A minibinder against a Rhodospirillales histidine kinase

The surface we are looking at belongs to a histidine kinase from Rhodospirillales, possibly just one domain of that protein. The binder covered a broad patch made mostly of strands and loops, where exposed backbone and hydrophobic side chains lay among polar and often acidic residues.

Here is the target sequence: MFKCSHAQNTDWKTTLDDCLHNLEKNSSANLGFLYITEPIAPFLSSILETLKADTGIEKWVGSVGMGICAIGNDEGKEYFDVPAIAILTAYLPPDSFEIMETIDEIVDEHVDEPIDENDLSQVPPIILIHADCGNEQVLEIMNDIAIGTEGYLLGALTLSEAPKHHAAGCVTGGGVSGLILNSEVNVVTALTQGCQPIGISHQITECSENFIIGLDGRNAVEVFQEDIGDILSRDLDKTAGFVHVALPVLGSDTGDYVVRNLLGVDPEEGVFAIAAPVEPGDQLMFVNRDSNTAQKDLAEMVLKLQKRAENSIKGGIYISCIARGPNMFGEVNAEIQIIKNILGNIPLIGLYANGEISNNRLYSYTGVLTLFT

And here is the starting design, a minibinder of 75 residues: MSEFPGFEKFKKLRKSKSFKFAFFKDEDEKFEELFDEFEEELEKFFEKSGGKISSKAFSLFFDFLWNELIAKLLR

Predicted structure:
Amino acid sequence: MFKCSHAQNTDWKTTLDDCLHNLEKNSSANLGFLYITEPIAPFLSSILETLKADTGIEKWVGSVGMGICAIGNDEGKEYFDVPAIAILTAYLPPDSFEIMETIDEIVDEHVDEPIDENDLSQVPPIILIHADCGNEQVLEIMNDIAIGTEGYLLGALTLSEAPKHHAAGCVTGGGVSGLILNSEVNVVTALTQGCQPIGISHQITECSENFIIGLDGRNAVEVFQEDIGDILSRDLDKTAGFVHVALPVLGSDTGDYVVRNLLGVDPEEGVFAIAAPVEPGDQLMFVNRDSNTAQKDLAEMVLKLQKRAENSIKGGIYISCIARGPNMFGEVNAEIQIIKNILGNIPLIGLYANGEISNNRLYSYTGVLTLFT
Amino acid sequence: MSEFPGFEKFKKLRKSKSFKFAFFKDEDEKFEELFDEFEEELEKFFEKSGGKISSKAFSLFFDFLWNELIAKLLR
Repeated sequence: MFKCSHAQNTDWKTTLDDCLHNLEKNSSANLGFLYITEPIAPFLSSILETLKADTGIEKWVGSVGMGICAIGNDEGKEYFDVPAIAILTAYLPPDSFEIMETIDEIVDEHVDEPIDENDLSQVPPIILIHADCGNEQVLEIMNDIAIGTEGYLLGALTLSEAPKHHAAGCVTGGGVSGLILNSEVNVVTALTQGCQPIGISHQITECSENFIIGLDGRNAVEVFQEDIGDILSRDLDKTAGFVHVALPVLGSDTGDYVVRNLLGVDPEEGVFAIAAPVEPGDQLMFVNRDSNTAQKDLAEMVLKLQKRAENSIKGGIYISCIARGPNMFGEVNAEIQIIKNILGNIPLIGLYANGEISNNRLYSYTGVLTLFT
Repeated sequence: MSEFPGFEKFKKLRKSKSFKFAFFKDEDEKFEELFDEFEEELEKFFEKSGGKISSKAFSLFFDFLWNELIAKLLR
């Protein structure tokens, strides 16, 4: 049984009191999820201690975020730049989940040891992670977790002013922590994106790290200018969006792509830069943020996921990019309301992240919805 | 492990008269303020790593900070 509560107020204590006051009793609950906003990040430890005492739940997983969202108390809400708390309490079979303690560097005894296969089925485990963007080994740690567990990673990369901004049983930070779910927990998950293609896909023919020099054997800036010329003249002031690049995910059944930021253009040097390393032979396509495309894609994803859940939704987790939300969907609450309109008043907790993880891949400008069924 | 040439090249391009950021018009004071904060955090990250961070890791941290810049600016 899953229960959700969320609230905003002027300070962490009042916010938590409101959140707990509205939280339905869930006396069998053995797992909690907690997302809080940055303004109250310094109080994460106090919040967690109070939650343990009030609910009797010892196992908590969560994070600070620049924004959070939730469906609970018959409302879908998004919170940015205010003290806010979202709580999801759950009962899962006792041997079906495990808190993954923080891994903040590569060491053999913590990452290279296989997961005890007697505790897990033949189906790969699902691993919900919260990862500190500020750890220079974060990619290697995530890779070692994926290899060592043979699991399906999903979750968030986060930043905070607070030295420790995650929860995994206790307050922690500086690395990767989270929750391991075995096959006794039924979940369905999918991702949504919302960028509109500009022009066509190109092959990178010359590059230096994150600088692109040649596309399709031509000057890269020339190709860029040809593709974006009309979109810049018509939409620059209207979209408030960026031209970005989309890199295809090879082997994806859904046509998934990875979006990375376009940083800038140098016409005299004939190069442009993106926020990712590239190699010759890679494919890329220019894209633009589009509110209508994002709304349609989100609704379609939620409908497909609802169908896969076969009318058996207990609760959910939504990880979205900090560049989505009102900036992409037009107003506060618009993104979460699309989910609520389709799924109803299901208990759902969410986080606005610096990066999103699904199927062991790192995304930007993406939403990842996971439903417990 | 080689040094991280992307960060030094980025700093050089910022000072170039020909390099244009894809997102914003010149003289946007809000962008300049947020961009200074962005650069400060990048430099802290690079220094924290002792200047020995992979190009891939640095590029992704760059992207994560850029997403924050975008989110703040569009607000």

All the structures and binding effects I will describe were computed, and it would take experiments to confirm them.

In the starting model, two parts of the binder made most of the contact. A loop, from about S18 to F23, ran along the target strand from L262 to D266. The third helix laid L60, F61 and F64 against target residues including C133, L139 and L157, while its D63 and N67 formed hydrogen bonds with target N261 and S364. A script chose the mutations, and each mutant was built on and compared with the best design so far, which I will call the reference.

Let us begin with F23N. In the binder's loop, F23 rested against target A240, G241 and F242. The calculation strongly favored this mutant, and it became the reference. Asparagine kept the contact with F242 and added a hydrogen bond to the backbone of target V243. Elsewhere, binder L13 reached target D266 and E269, and binder S16 bonded to D266. A small amide probably suited this exposed backbone better than a ring did, and may have let the neighboring segment settle.

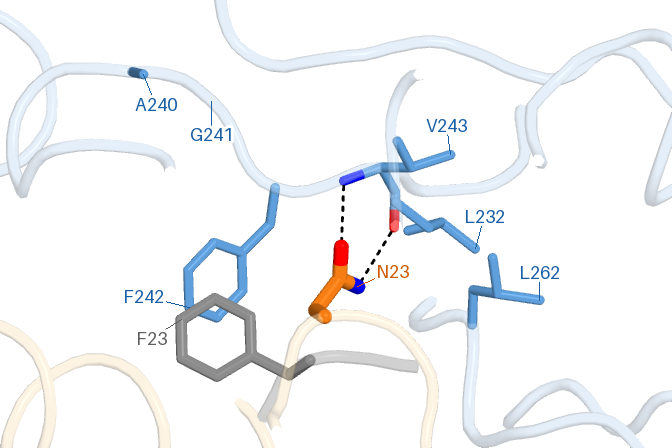
F23N, with the old side chain in gray, the new one in orange, and target residues including A240, F242 and V243 in blue. Dashes in these pictures mark polar contacts in a single prediction; the text goes by what most predictions agree on, which may be fewer bonds.

With N23 in place, the next mutation was K20I, in the same loop. K20 met target V265 through a hydrogen bond between their backbones. The mutant was predicted to bind much more weakly, so lysine stayed. Isoleucine only grazed target G264 and V265, the backbone bond was gone, and binder N23 lost its hold on target F242 and V243. My inference is that a side chain branching so close to the backbone disturbed the way the loop lay along the strand.

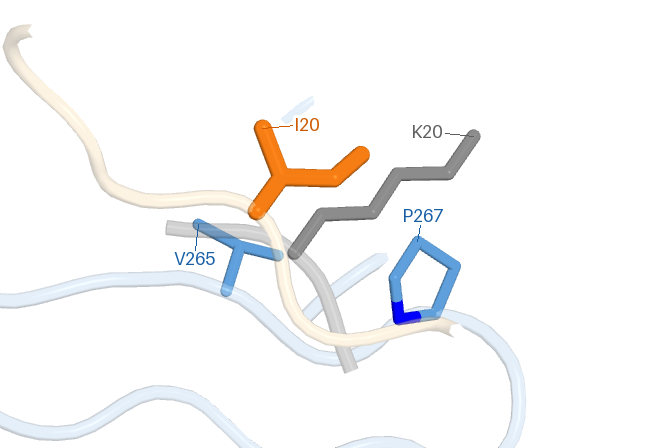
K20I, shown with target V265 and P267.

D63A took us to the third helix. The aspartate lay against target A275, formed a salt bridge with R260, and made hydrogen bonds to N261 and S364. This mutant was disfavored by the calculation and set aside. Alanine made only faint contact with N261 and A275. A methyl group offers neither a charge nor a hydrogen-bonding partner, so the loss of that polar network is the likely cause.

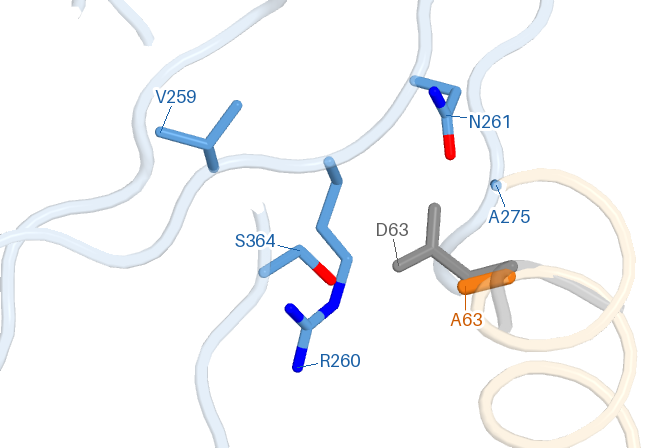
D63A among target R260, N261, A275 and S364.

Back in the loop, F19M replaced a ring that lay across target G264, V265 and D266. Predicted binding was far weaker, and the reference stood. The calculation could not place this mutant reliably, so I cannot give you its new contacts. Glycine leaves a flat, open patch of backbone, and a rigid ring may have covered it in a way that flexible methionine could not.

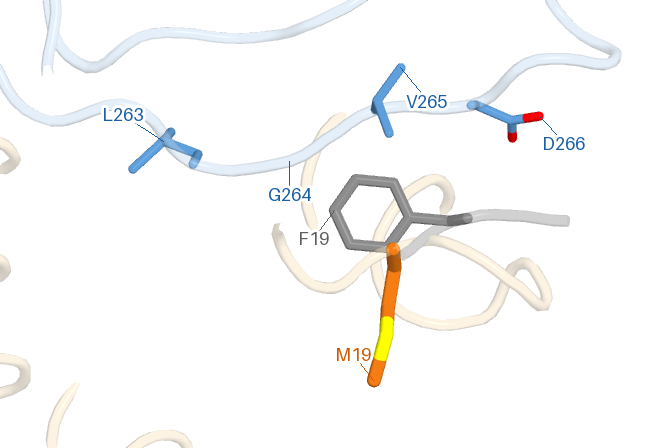
F19M, laid onto the earlier design's pose, beside target L263, G264, V265 and D266.

Then came A22E. This loop alanine touched target L262 and paired its backbone with that of L263. The calculation came out heavily against the mutant, and alanine was retained. Glutamate contacted target F224 and L262, while in the third helix binder F62 lost target A275 and binder N67 lost its bond to the backbone of target N354. Putting a larger, charged group among hydrophobic residues was probably costly, and it may have shifted the helix too.

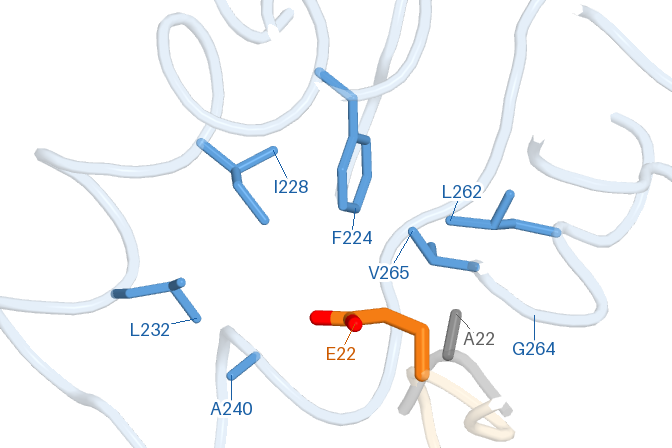
A22E, with target F224, I228, L232 and L262 around it.

K20Q returned to the lysine whose backbone bonded to target V265. Predicted binding was essentially unchanged, and the reference kept K20. Glutamine preserved the same backbone bond. Taken with the isoleucine result, this suggests that the positive charge mattered little. Lysine and glutamine are both unbranched near the backbone, and both allowed the pairing.

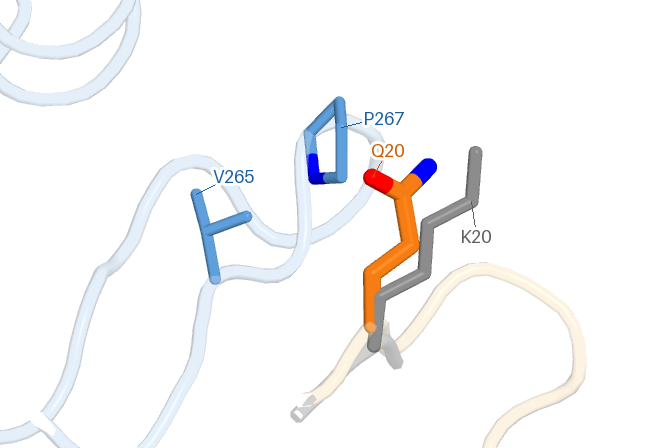
K20Q next to target V265 and P267.

In the third helix, S59F changed a serine that sat against target A276 and P277. The mutant was predicted to bind more tightly and became the reference, now carrying N23 and F59. The ring kept those neighbors and extended to target E209, N210 and A275, although the bond from binder S16 to target D266 disappeared. Aromatic rings sit well against proline and alanine, and the gain plausibly came from covering surface that serine was too small to reach.

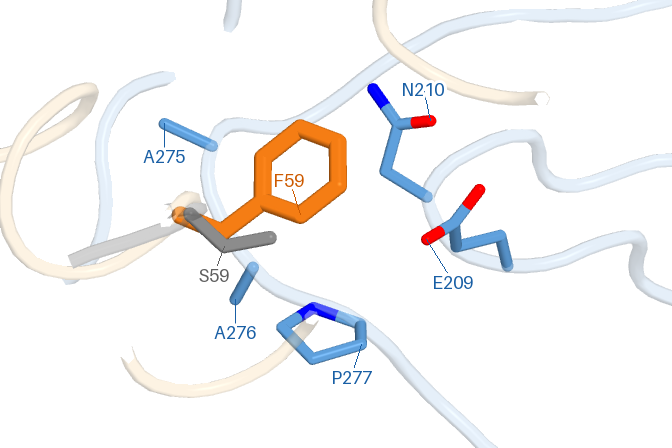
S59F, with target E209, N210, A275, A276 and P277.

Near the binder's amino terminus, F4I altered a loop residue that only brushed target E209. The calculation favored it, and I4 joined N23 and F59 in the reference. Isoleucine was just as marginally in contact with E209, so the contacts do not explain this result.

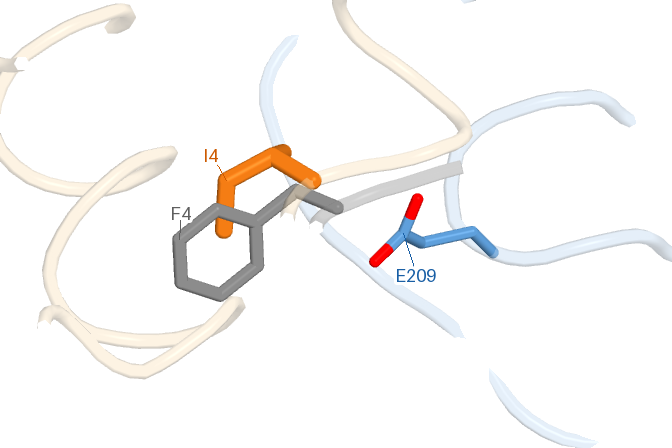
F4I and target E209.

F64W enlarged a ring in the third helix that nestled against target C133, L157, N354 and G355. It made no appreciable difference to predicted binding, and phenylalanine stayed. Tryptophan reached target V138 but gave up G355, and binder F61 lost contact with target G134. The site apparently had room for the bigger ring, with the gains and losses roughly cancelling.

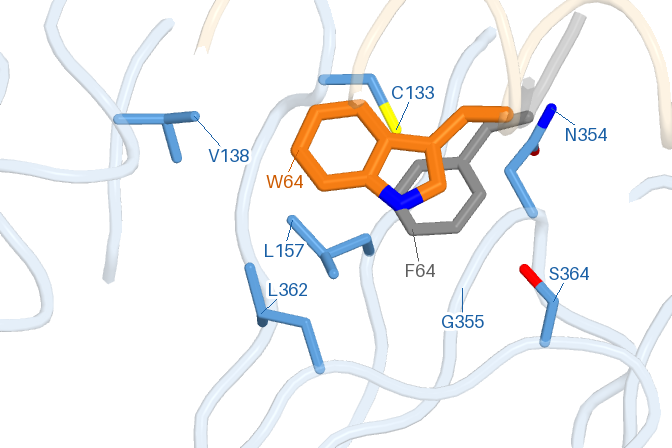
F64W among target C133, V138, L157, N354 and G355.

N23Q added a methylene to the loop asparagine, which touched target F242 and bonded to the backbone of V243. The prediction was for weaker binding, so asparagine remained. Glutamine kept both interactions and even added hydrogen bonds to target H244 and the backbone of L262. Extra hydrogen bonds need not be a net gain. The longer side chain may have paid more to become ordered and shed its water than those bonds returned.

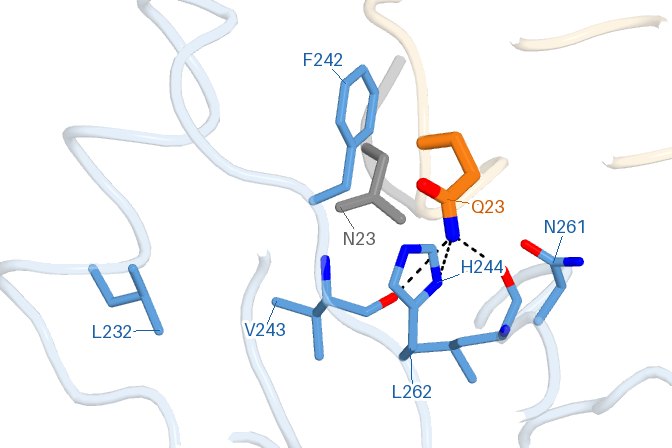
N23Q, shown with target F242, V243, H244 and L262.

Early in the third helix, S55V replaced a serine that was hydrogen-bonded to target E209. The calculation neither favored nor disfavored this mutant, and it was not carried forward. Valine leaned on target E209 and P277, and binder D63 regained a salt bridge with target R260 that was absent from the current reference. These contacts may have been just enough to offset the lost hydrogen bond.

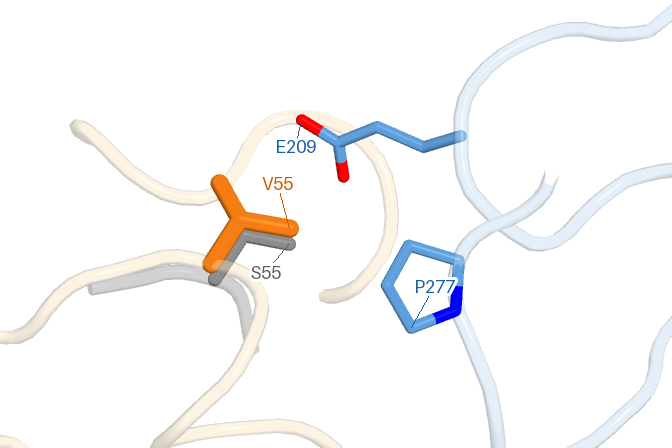
S55V beside target E209 and P277.

N23A removed the amide from the loop residue that met target F242 and the V243 backbone. This mutant was predicted to bind more weakly, and N23 stayed. Alanine still touched F242 but lost the hydrogen bond, and the return of the salt bridge between binder D63 and target R260 did not make up for it. Comparing phenylalanine, glutamine and alanine with asparagine, I infer that the position suited a hydrogen-bonding group on a short side chain.

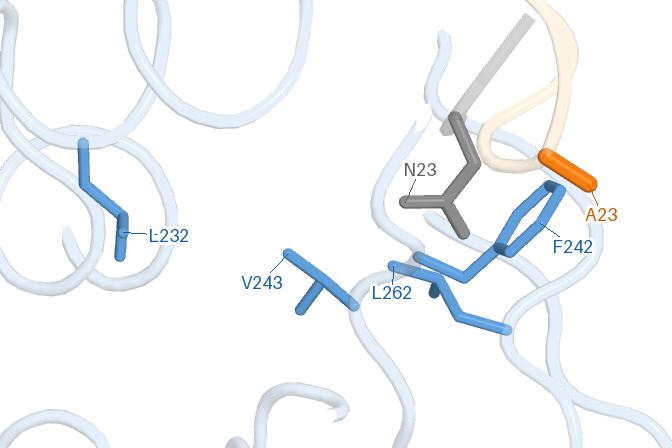
N23A, with target L232, F242, V243 and L262.

S55K put a positive charge in place of the serine bonded to target E209. The calculation disfavored it, leaving the reference as it was. Lysine did form a salt bridge with E209, and it touched target P277. Binder P5 and K20 also picked up contacts, but binder F59 lost its contact with E209. A surface salt bridge often earns little in competition with water, and the long lysine may have interfered with F59 where the compact serine and valine did not.

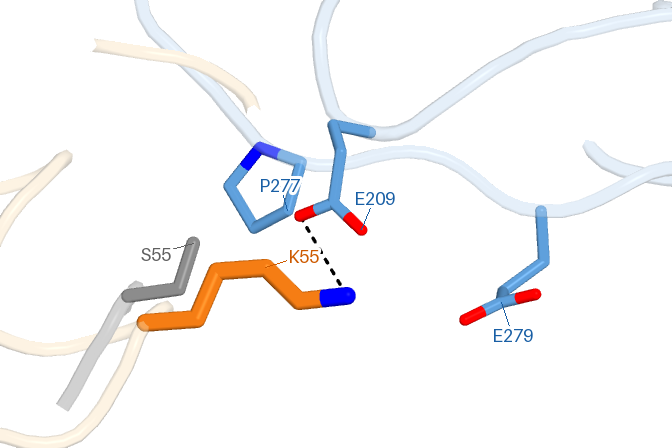
S55K near target E209, P277 and E279.

E41T changed a glutamate in the second helix that had no consistent contact with the target. Predicted binding stayed about level, and the glutamate was kept. Threonine made no lasting contact either, which fits a position outside the interface.

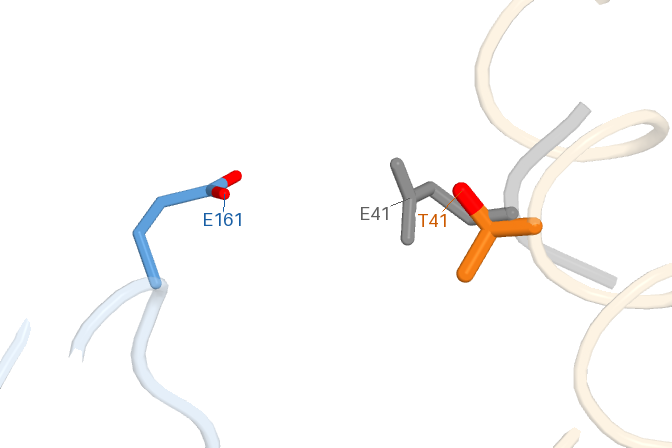
E41T and target E161.

The best design overall therefore carried F4I, F23N and S59F. It was predicted to bind much more tightly than the starting design, and its interface was modelled with confidence.

Here is its sequence: MSEIPGFEKFKKLRKSKSFKFANFKDEDEKFEELFDEFEEELEKFFEKSGGKISSKAFFLFFDFLWNELIAKLLR

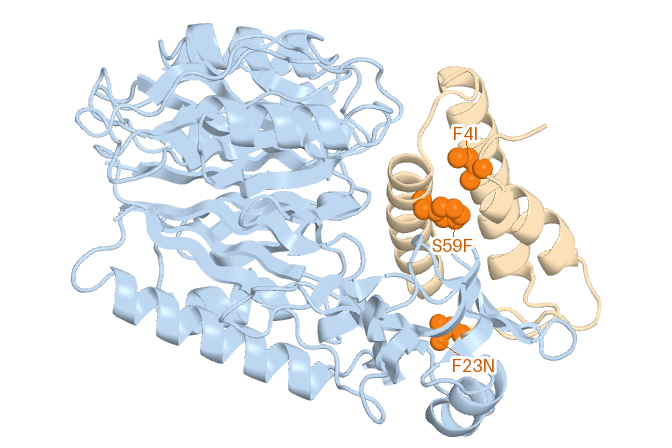
The whole final complex, with the target in pale blue, the binder in pale orange, and the side chains changed by F4I, F23N and S59F as orange spheres.

So what did this target want from a binder? The predictions favored a loop that paired its backbone with target L263 and V265. Within that binder loop, they favored an aromatic ring at 19 over target G264, a side chain unbranched near the backbone at 20, a small uncharged residue at 22, and asparagine at 23 to meet the backbone of target V243.

Along the binder's third helix, they favored phenylalanine at 59 against target A275 to P277, aspartate at 63 for the network around target N261 and S364, and a compact residue at 55. Either phenylalanine or tryptophan served at 64. Binder F61, W66 and N67 also sat in the modelled interface but were never varied, and isoleucine was preferred at 4 for no evident structural reason.

The mutations to avoid, by these predictions, were those that broke the loop's backbone pairing, gave up the ring at 19, pushed a charge into the hydrophobic spot at 22, lengthened or removed the amide at 23, stripped the carboxylate from 63, or put lysine at 55. On this surface, an added hydrogen bond or salt bridge seemed to help only when the side chain carrying it also fitted the site.